The target is an Rrf2 family protein from Eubacteriales.

Target sequence: MLFTKESDYAIRVIRALQDGGKKTIKELCELEQIPSAFGYKILQKMNKSGLIEIRRGPKGGYQLAKDIGEFTLYDVVTAIEPDFAVMECVHHSCIRNESKEGCAVHRELLGIQHSVEKLLKKKTMADILKK

Starting nanobody binder, numbered sequentially along the chain: QVQLQESGGGLVQAGGSLRLSCAASGYGTNFYAMGWYRQAPGKEREFVAAIERGGFTEYADSVKGRFTISRDNAKNTVYLQMNSLKPEDTAVYYCAAARFSAGGFDYWGQGTQVTVSS

This is the structural model for those sequences.
Amino acid sequence: MLFTKESDYAIRVIRALQDGGKKTIKELCELEQIPSAFGYKILQKMNKSGLIEIRRGPKGGYQLAKDIGEFTLYDVVTAIEPDFAVMECVHHSCIRNESKEGCAVHRELLGIQHSVEKLLKKKTMADILKK
Amino acid sequence: QVQLQESGGGLVQAGGSLRLSCAASGYGTNFYAMGWYRQAPGKEREFVAAIERGGFTEYADSVKGRFTISRDNAKNTVYLQMNSLKPEDTAVYYCAAARFSAGGFDYWGQGTQVTVSS
């Protein structure tokens, strides 16, 4: 599948935090209907990537680390799927390519991968989420 | 806190080579892009080279064919191989990083001096 459930959940977290407020994991999972089993994992990946940060204290929670105009859908997807690819062989040598010239299918898939990445980078999350 | 640490600068004769390294440490170091800028005394900081997470590179016209940028994603390190150095390459070289594909370079190192003698 080109996009995973975890990527969808990450997009929902960005949407829930776009007003600049802090929210707890419980609030985020309830607001965006994210299964609790995935909530911590998604937030941890997003925090490690620098999309969100943890605010400590009595009114702590999760908050965007950057304005939604400063990152794209590509950035969200790759925070969850760092090896994002349209096909498994995009990141590996083609098994059938034992020749000097390389696999023609592999070259075609690299071109498709590049085109998908360009589309994901085309708009910021602000462009996507604002009306 | 993200920290970028440059190394590999120094004094070299014209025509010589140097290899700069920049190691990223701290929180959230999987940057979209890393690169190098330089600043000679009395001049504005100028772009030298950059490399994106996907491997795409860009070079300033003044260094094309002489400088090569590369990265080791496992070590969160970017390298600048500088060949055929000229006195006009003398500058403080700064490592820079962009966390995301929009918003530009947000993180900067302290700089390393490169001096090319004639």

Every structure and effect described here is predicted, and none rests on a binding measurement.

Problem: What does G28Q, in the binder's CDR1, do to the starting design?

Solution: It is expected to help. The starting design has no reliable pose, whereas the mutant settles with Q28 hydrogen bonding to the backbone of target N47, a helix residue. Glycine has no side chain to offer, so the reach of glutamine's neutral amide plausibly supplies an anchor. The G28Q design becomes the parent sequence.

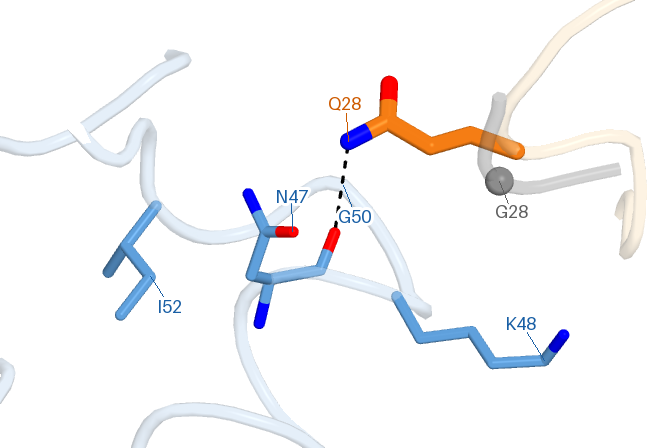
G28Q near target N47, K48, G50 and I52, with the old side chain in gray, the new one in orange and target residues in blue. In every panel, a dashed line is a polar contact in that particular model; only those that persist from model to model count as bonds in the text.

Problem: How does the new parent sequence respond to F56H in CDR2?

Solution: The mutation is expected to hurt badly. Binder F56 rests against target H114, and with the smaller, more polar histidine the complex has no dependable pose. That packing may matter to this particular parent sequence, which stays as it is.

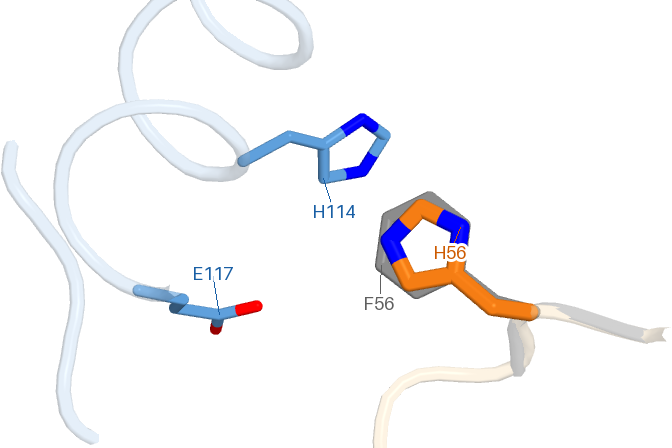
F56H overlaid on the earlier design's pose, beside target H114 and E117.

Problem: What follows from Y32P in CDR1?

Solution: The prediction is that it hurts severely. Binder Y32 packs against target Y74 and K121 and hydrogen bonds to K121, while the mutant finds no convincing placement. Proline lacks both the aromatic ring and the hydroxyl and also constrains the backbone, any of which could be responsible. Y32 stays.

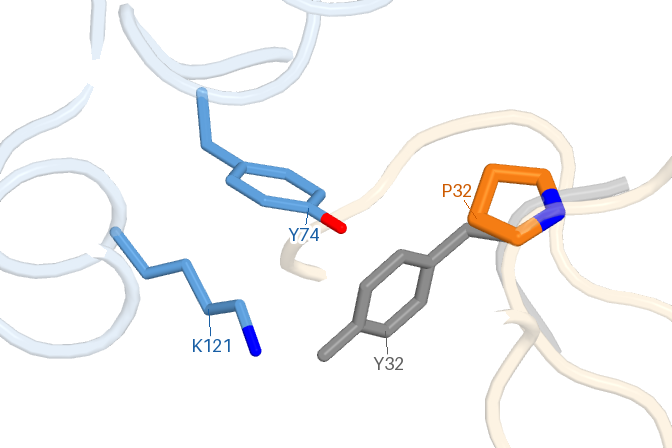
Y32P overlaid on the earlier design's pose, with target Y74 and K121.

Problem: How does leucine compare with phenylalanine in the CDR3 mutation F100L?

Solution: Leucine is expected to hurt a great deal. Binder F100 lies against target G50, L51, K66, F71 and D75, a patch formed mostly by loops. With L100 the pose becomes uncertain, suggesting that a branched hydrophobic group cannot stand in for the broad, flat ring. The mutation is dropped.

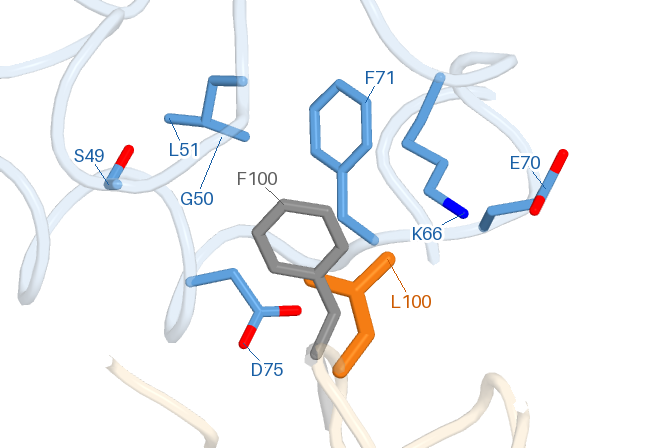
F100L overlaid on the earlier design's pose, among target residues including G50, L51, K66, F71 and D75.

Problem: And what of F100R at the same position?

Solution: This too is expected to hurt greatly, and no trustworthy pose emerges. Arginine could in principle pair with target D75, but it would also bring charge to the patch around target L51, F71 and K66. Taken with leucine, the result suggests a preference for an aromatic ring, and F100 is retained.

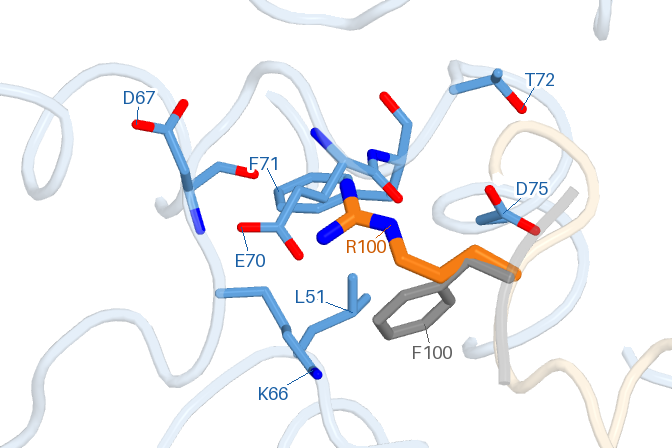
F100R overlaid on the earlier design's pose, with target residues including L51, K66, E70, F71 and D75.

Problem: What happens with A102T, also in CDR3?

Solution: Threonine is expected to help. Binder A102 only grazes the target's G69 to T72 stretch, D75 and T124. T102 hydrogen bonds to the backbone of target E70 and packs against E70 and F71, so a hydroxyl paired with a methyl seems to suit this loop. In CDR1, binder N30 also gains packing and a backbone-to-backbone hydrogen bond with target K48, plus a hydrogen bond to target S49. The parent sequence now carries G28Q and A102T.

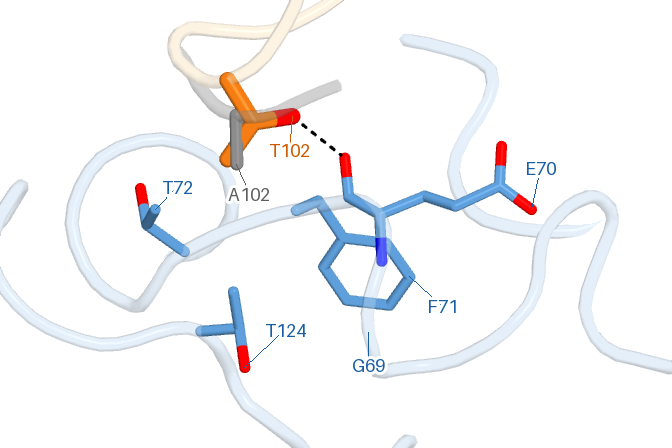
A102T beside target G69, E70, F71, T72 and T124.

Problem: What is the joint effect of Y32R in CDR1 and R53G in CDR2?

Solution: Together they are expected to hurt heavily. Binder Y32 engages target Y74 and K121, while binder R53 hydrogen bonds to target T78 and the D75 backbone and packs against T78 and P82. The double mutant has no reliable pose. Arginine near target K121 could be repelled, and glycine removes a well-connected side chain, but this step cannot divide the blame. Neither mutation is kept.

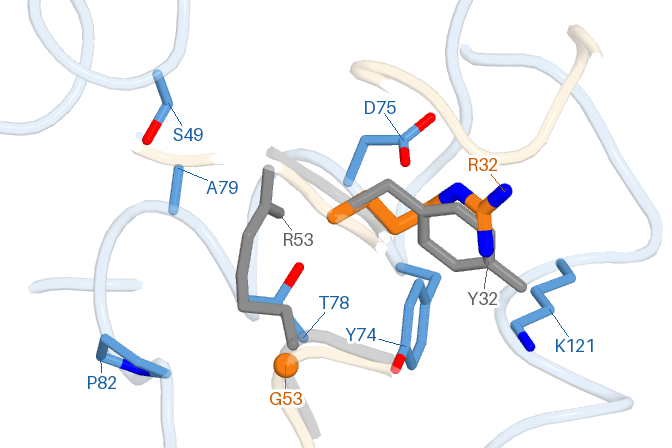
Y32R and R53G, with target residues including Y74, D75, T78, P82 and K121.

Problem: How does the binder fare with F56R in CDR2?

Solution: The mutation is expected to hurt substantially. The packing of binder F56 on target H114 gives way to an unsettled complex, even though target E117 might seem a natural partner for arginine. A long, flexible cation may fit less well here than a compact ring, though without a pose that remains a guess. The parent sequence is unchanged.

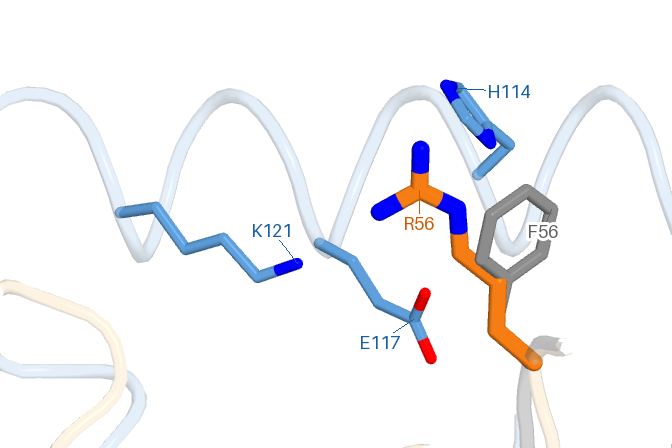
F56R overlaid on the earlier design's pose, near target H114, E117 and K121.

Problem: What comes of combining Q28D in CDR1 with F56H in CDR2?

Solution: The pair is expected to hurt sharply. In the parent sequence, Q28 hydrogen bonds to the target's N47 backbone and packs on G50, and F56 meets target H114. The mutant cannot be placed with confidence. Aspartate is shorter than glutamine and normally cannot donate a hydrogen bond to a backbone carbonyl, but this step alone does not single it out. The pair is set aside.

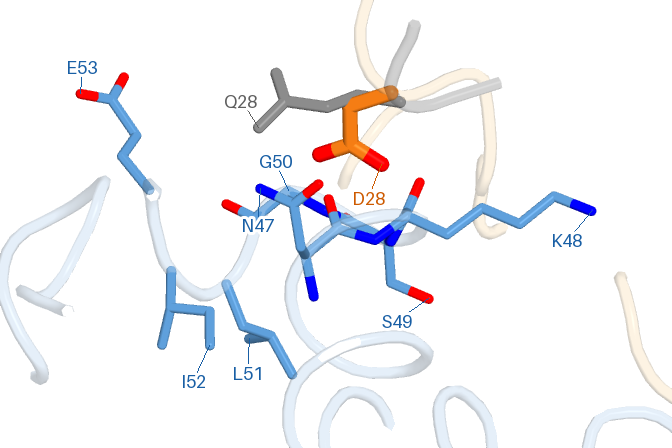
Q28D overlaid on the earlier design's pose, with target residues including N47, G50, I52 and E53.

Problem: What does F56H do alone, now that the parent sequence contains T102?

Solution: Here it is expected to help. Binder H56 gives up the packing on target H114 and makes no lasting contact of its own, but binder E52 no longer sits close to the like-charged target E117. Relief of that repulsion may explain the gain. Since the same mutation hurts before A102T, the added anchoring perhaps lets the binder tolerate it. This comparison also points to Q28D as the damaging member of the previous pair. F56H joins the parent sequence.

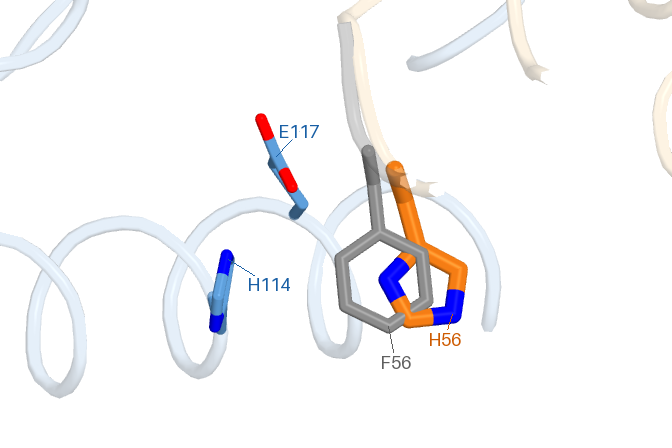
F56H with target H114 and E117.

Problem: What results from G54A in CDR2 together with D106A in CDR3?

Solution: The combination is expected to help. Binder G54 has a backbone hydrogen bond to target Y74, whereas A54 only brushes Y74, T78 and P82. Binder position 106 has no persistent target contact before or after. Meanwhile, binder H56 gains a hydrogen bond and packing with target E117, and binder T102 loses its packing on target E70 and F71. The benefit may come from a small shift toward E117, but neither mutation can be credited alone. Both are carried forward.

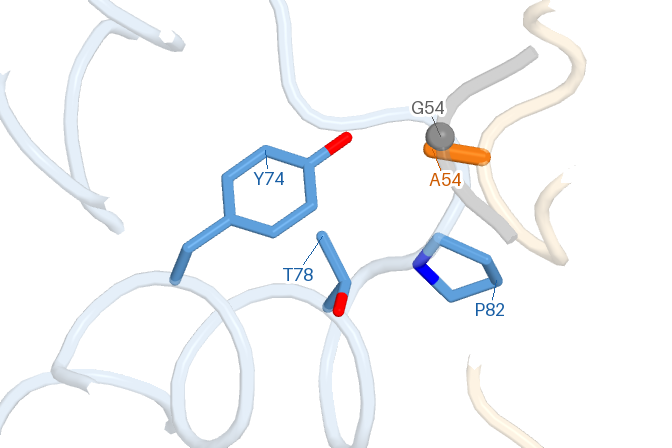
G54A beside target Y74, T78 and P82.

Problem: What is the effect of R53S in CDR2?

Solution: Serine is expected to hurt considerably. Binder R53 hydrogen bonds to the backbones of target D75 and T78 and to the T78 side chain, and it packs on T78 and A79. S53 merely skims target Y74 and P82. Two other hydrogen bonds disappear, from binder Y27 to target E53 and from binder E52 to target Y74. Arginine's length and multiple donors appear to hold the binder against this helix, so R53 remains.

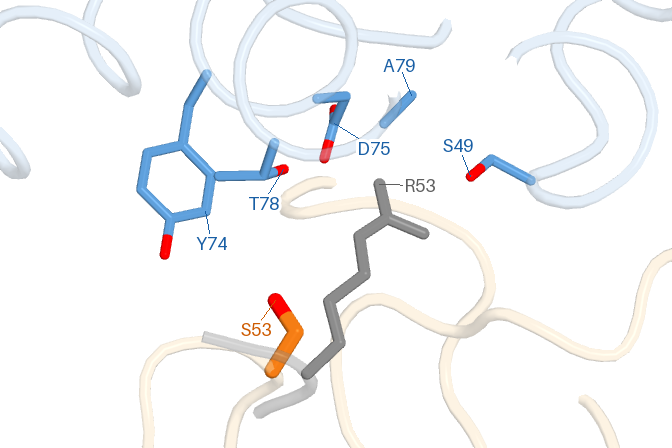
R53S with target S49, Y74, D75, T78 and A79.

Problem: How does A54D, next door in CDR2, play out?

Solution: It is expected to hurt markedly. Binder D54 replaces alanine's glancing contacts with a hydrogen bond and packing on target Y74, and binder N30 picks up a hydrogen bond to target S49. However, the new carboxylate lies near target E117, while binder R53 loses packing on target A79 and binder H56 loses packing on E117. Repulsion and disturbed neighbors probably outweigh the added bonds. A54 is kept.

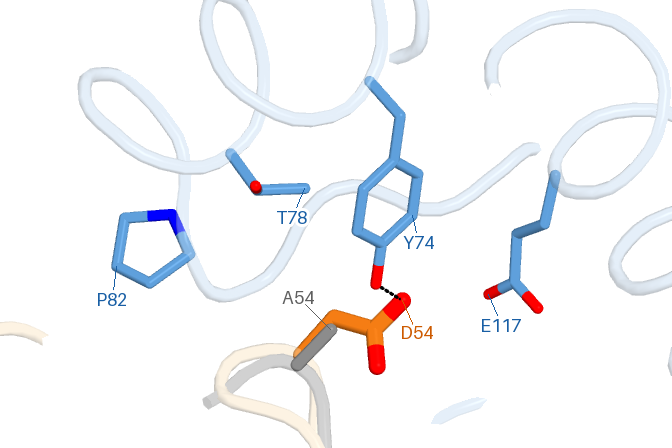
A54D with target Y74, T78, P82 and E117.

Problem: What does G104P in CDR3 change?

Solution: It is expected to make little difference. Neither glycine nor proline at this binder position holds a contact with the target. Binder T102 regains packing on target E70, with no clear benefit, and the parent sequence keeps G104.

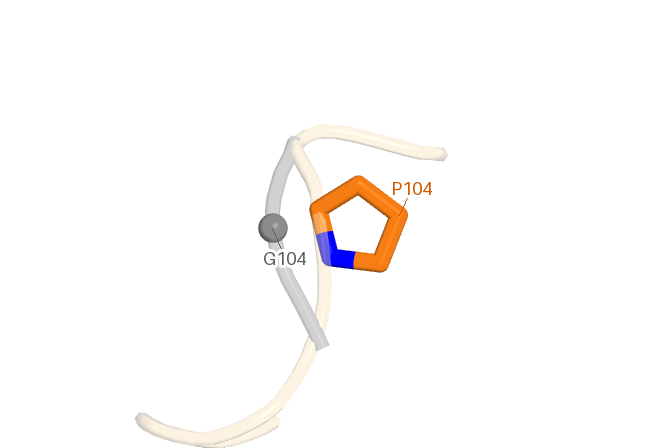
G104P, with no target residue close enough to be drawn.

Problem: What about T57P in CDR2?

Solution: The predicted effect is roughly neutral. Binder position 57 makes no sustained target contact with either residue, which may be why proline is tolerated. Binder T102 again recovers packing on target E70, and the mutation is not adopted.

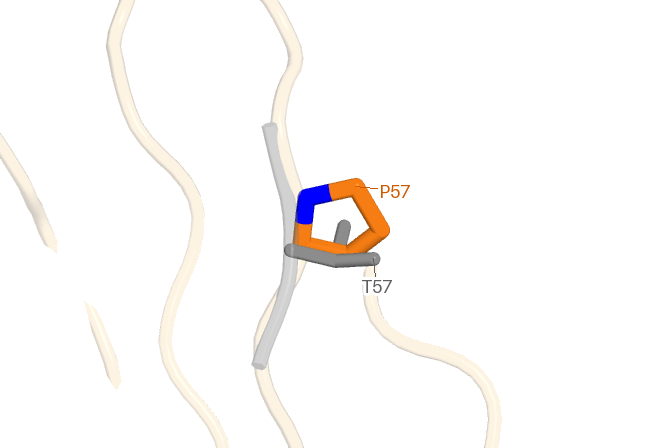
T57P, with no target residue near enough to be shown.

The best design overall carries G28Q, G54A, F56H, A102T and D106A. It is predicted to be far better than the start, with a confidently modelled interface.

Final sequence: QVQLQESGGGLVQAGGSLRLSCAASGYQTNFYAMGWYRQAPGKEREFVAAIERAGHTEYADSVKGRFTISRDNAKNTVYLQMNSLKPEDTAVYYCAAARFSTGGFAYWGQGTQVTVSS

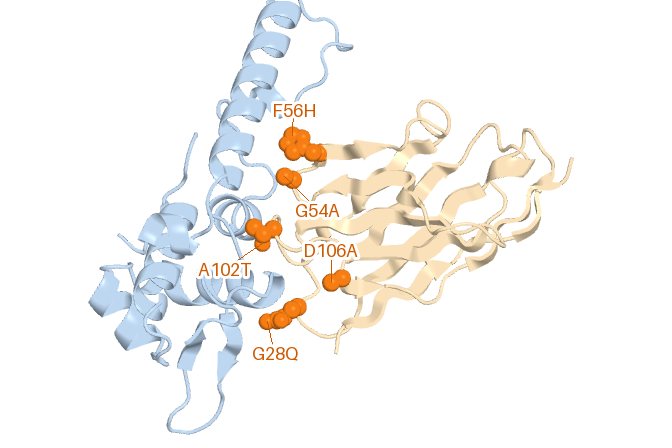
The whole final complex, with the target in pale blue, the binder in pale orange and side chains that differ from the start as orange spheres.

For this target, the predictions favor polar groups that reach its backbone. These include a long neutral amide at binder 28 for target N47 and I52, arginine at binder 53 for target D75 and T78, and threonine at binder 102 for target E70. Binder Y27, T29, N30 and R99 add hydrogen bonds around target N47 to E53, and binder S101 bonds to target T72 and D75, though these positions are not varied.

The predictions also favor two aromatic anchors, binder F100 against target L51 and F71, and binder Y32 against target Y74 and K121. Binder E52 adds a salt bridge to K121. Near target E117, they favor a small uncharged residue at binder 54 and histidine at binder 56, the latter only once T102 is present.

The binder changes they disfavor are aspartate at 28 or 54, proline at 32, a short side chain at 53, arginine at 56, and leucine or arginine at 100. Proline at 57 or 104, out of steady contact with the target, offers no predicted gain.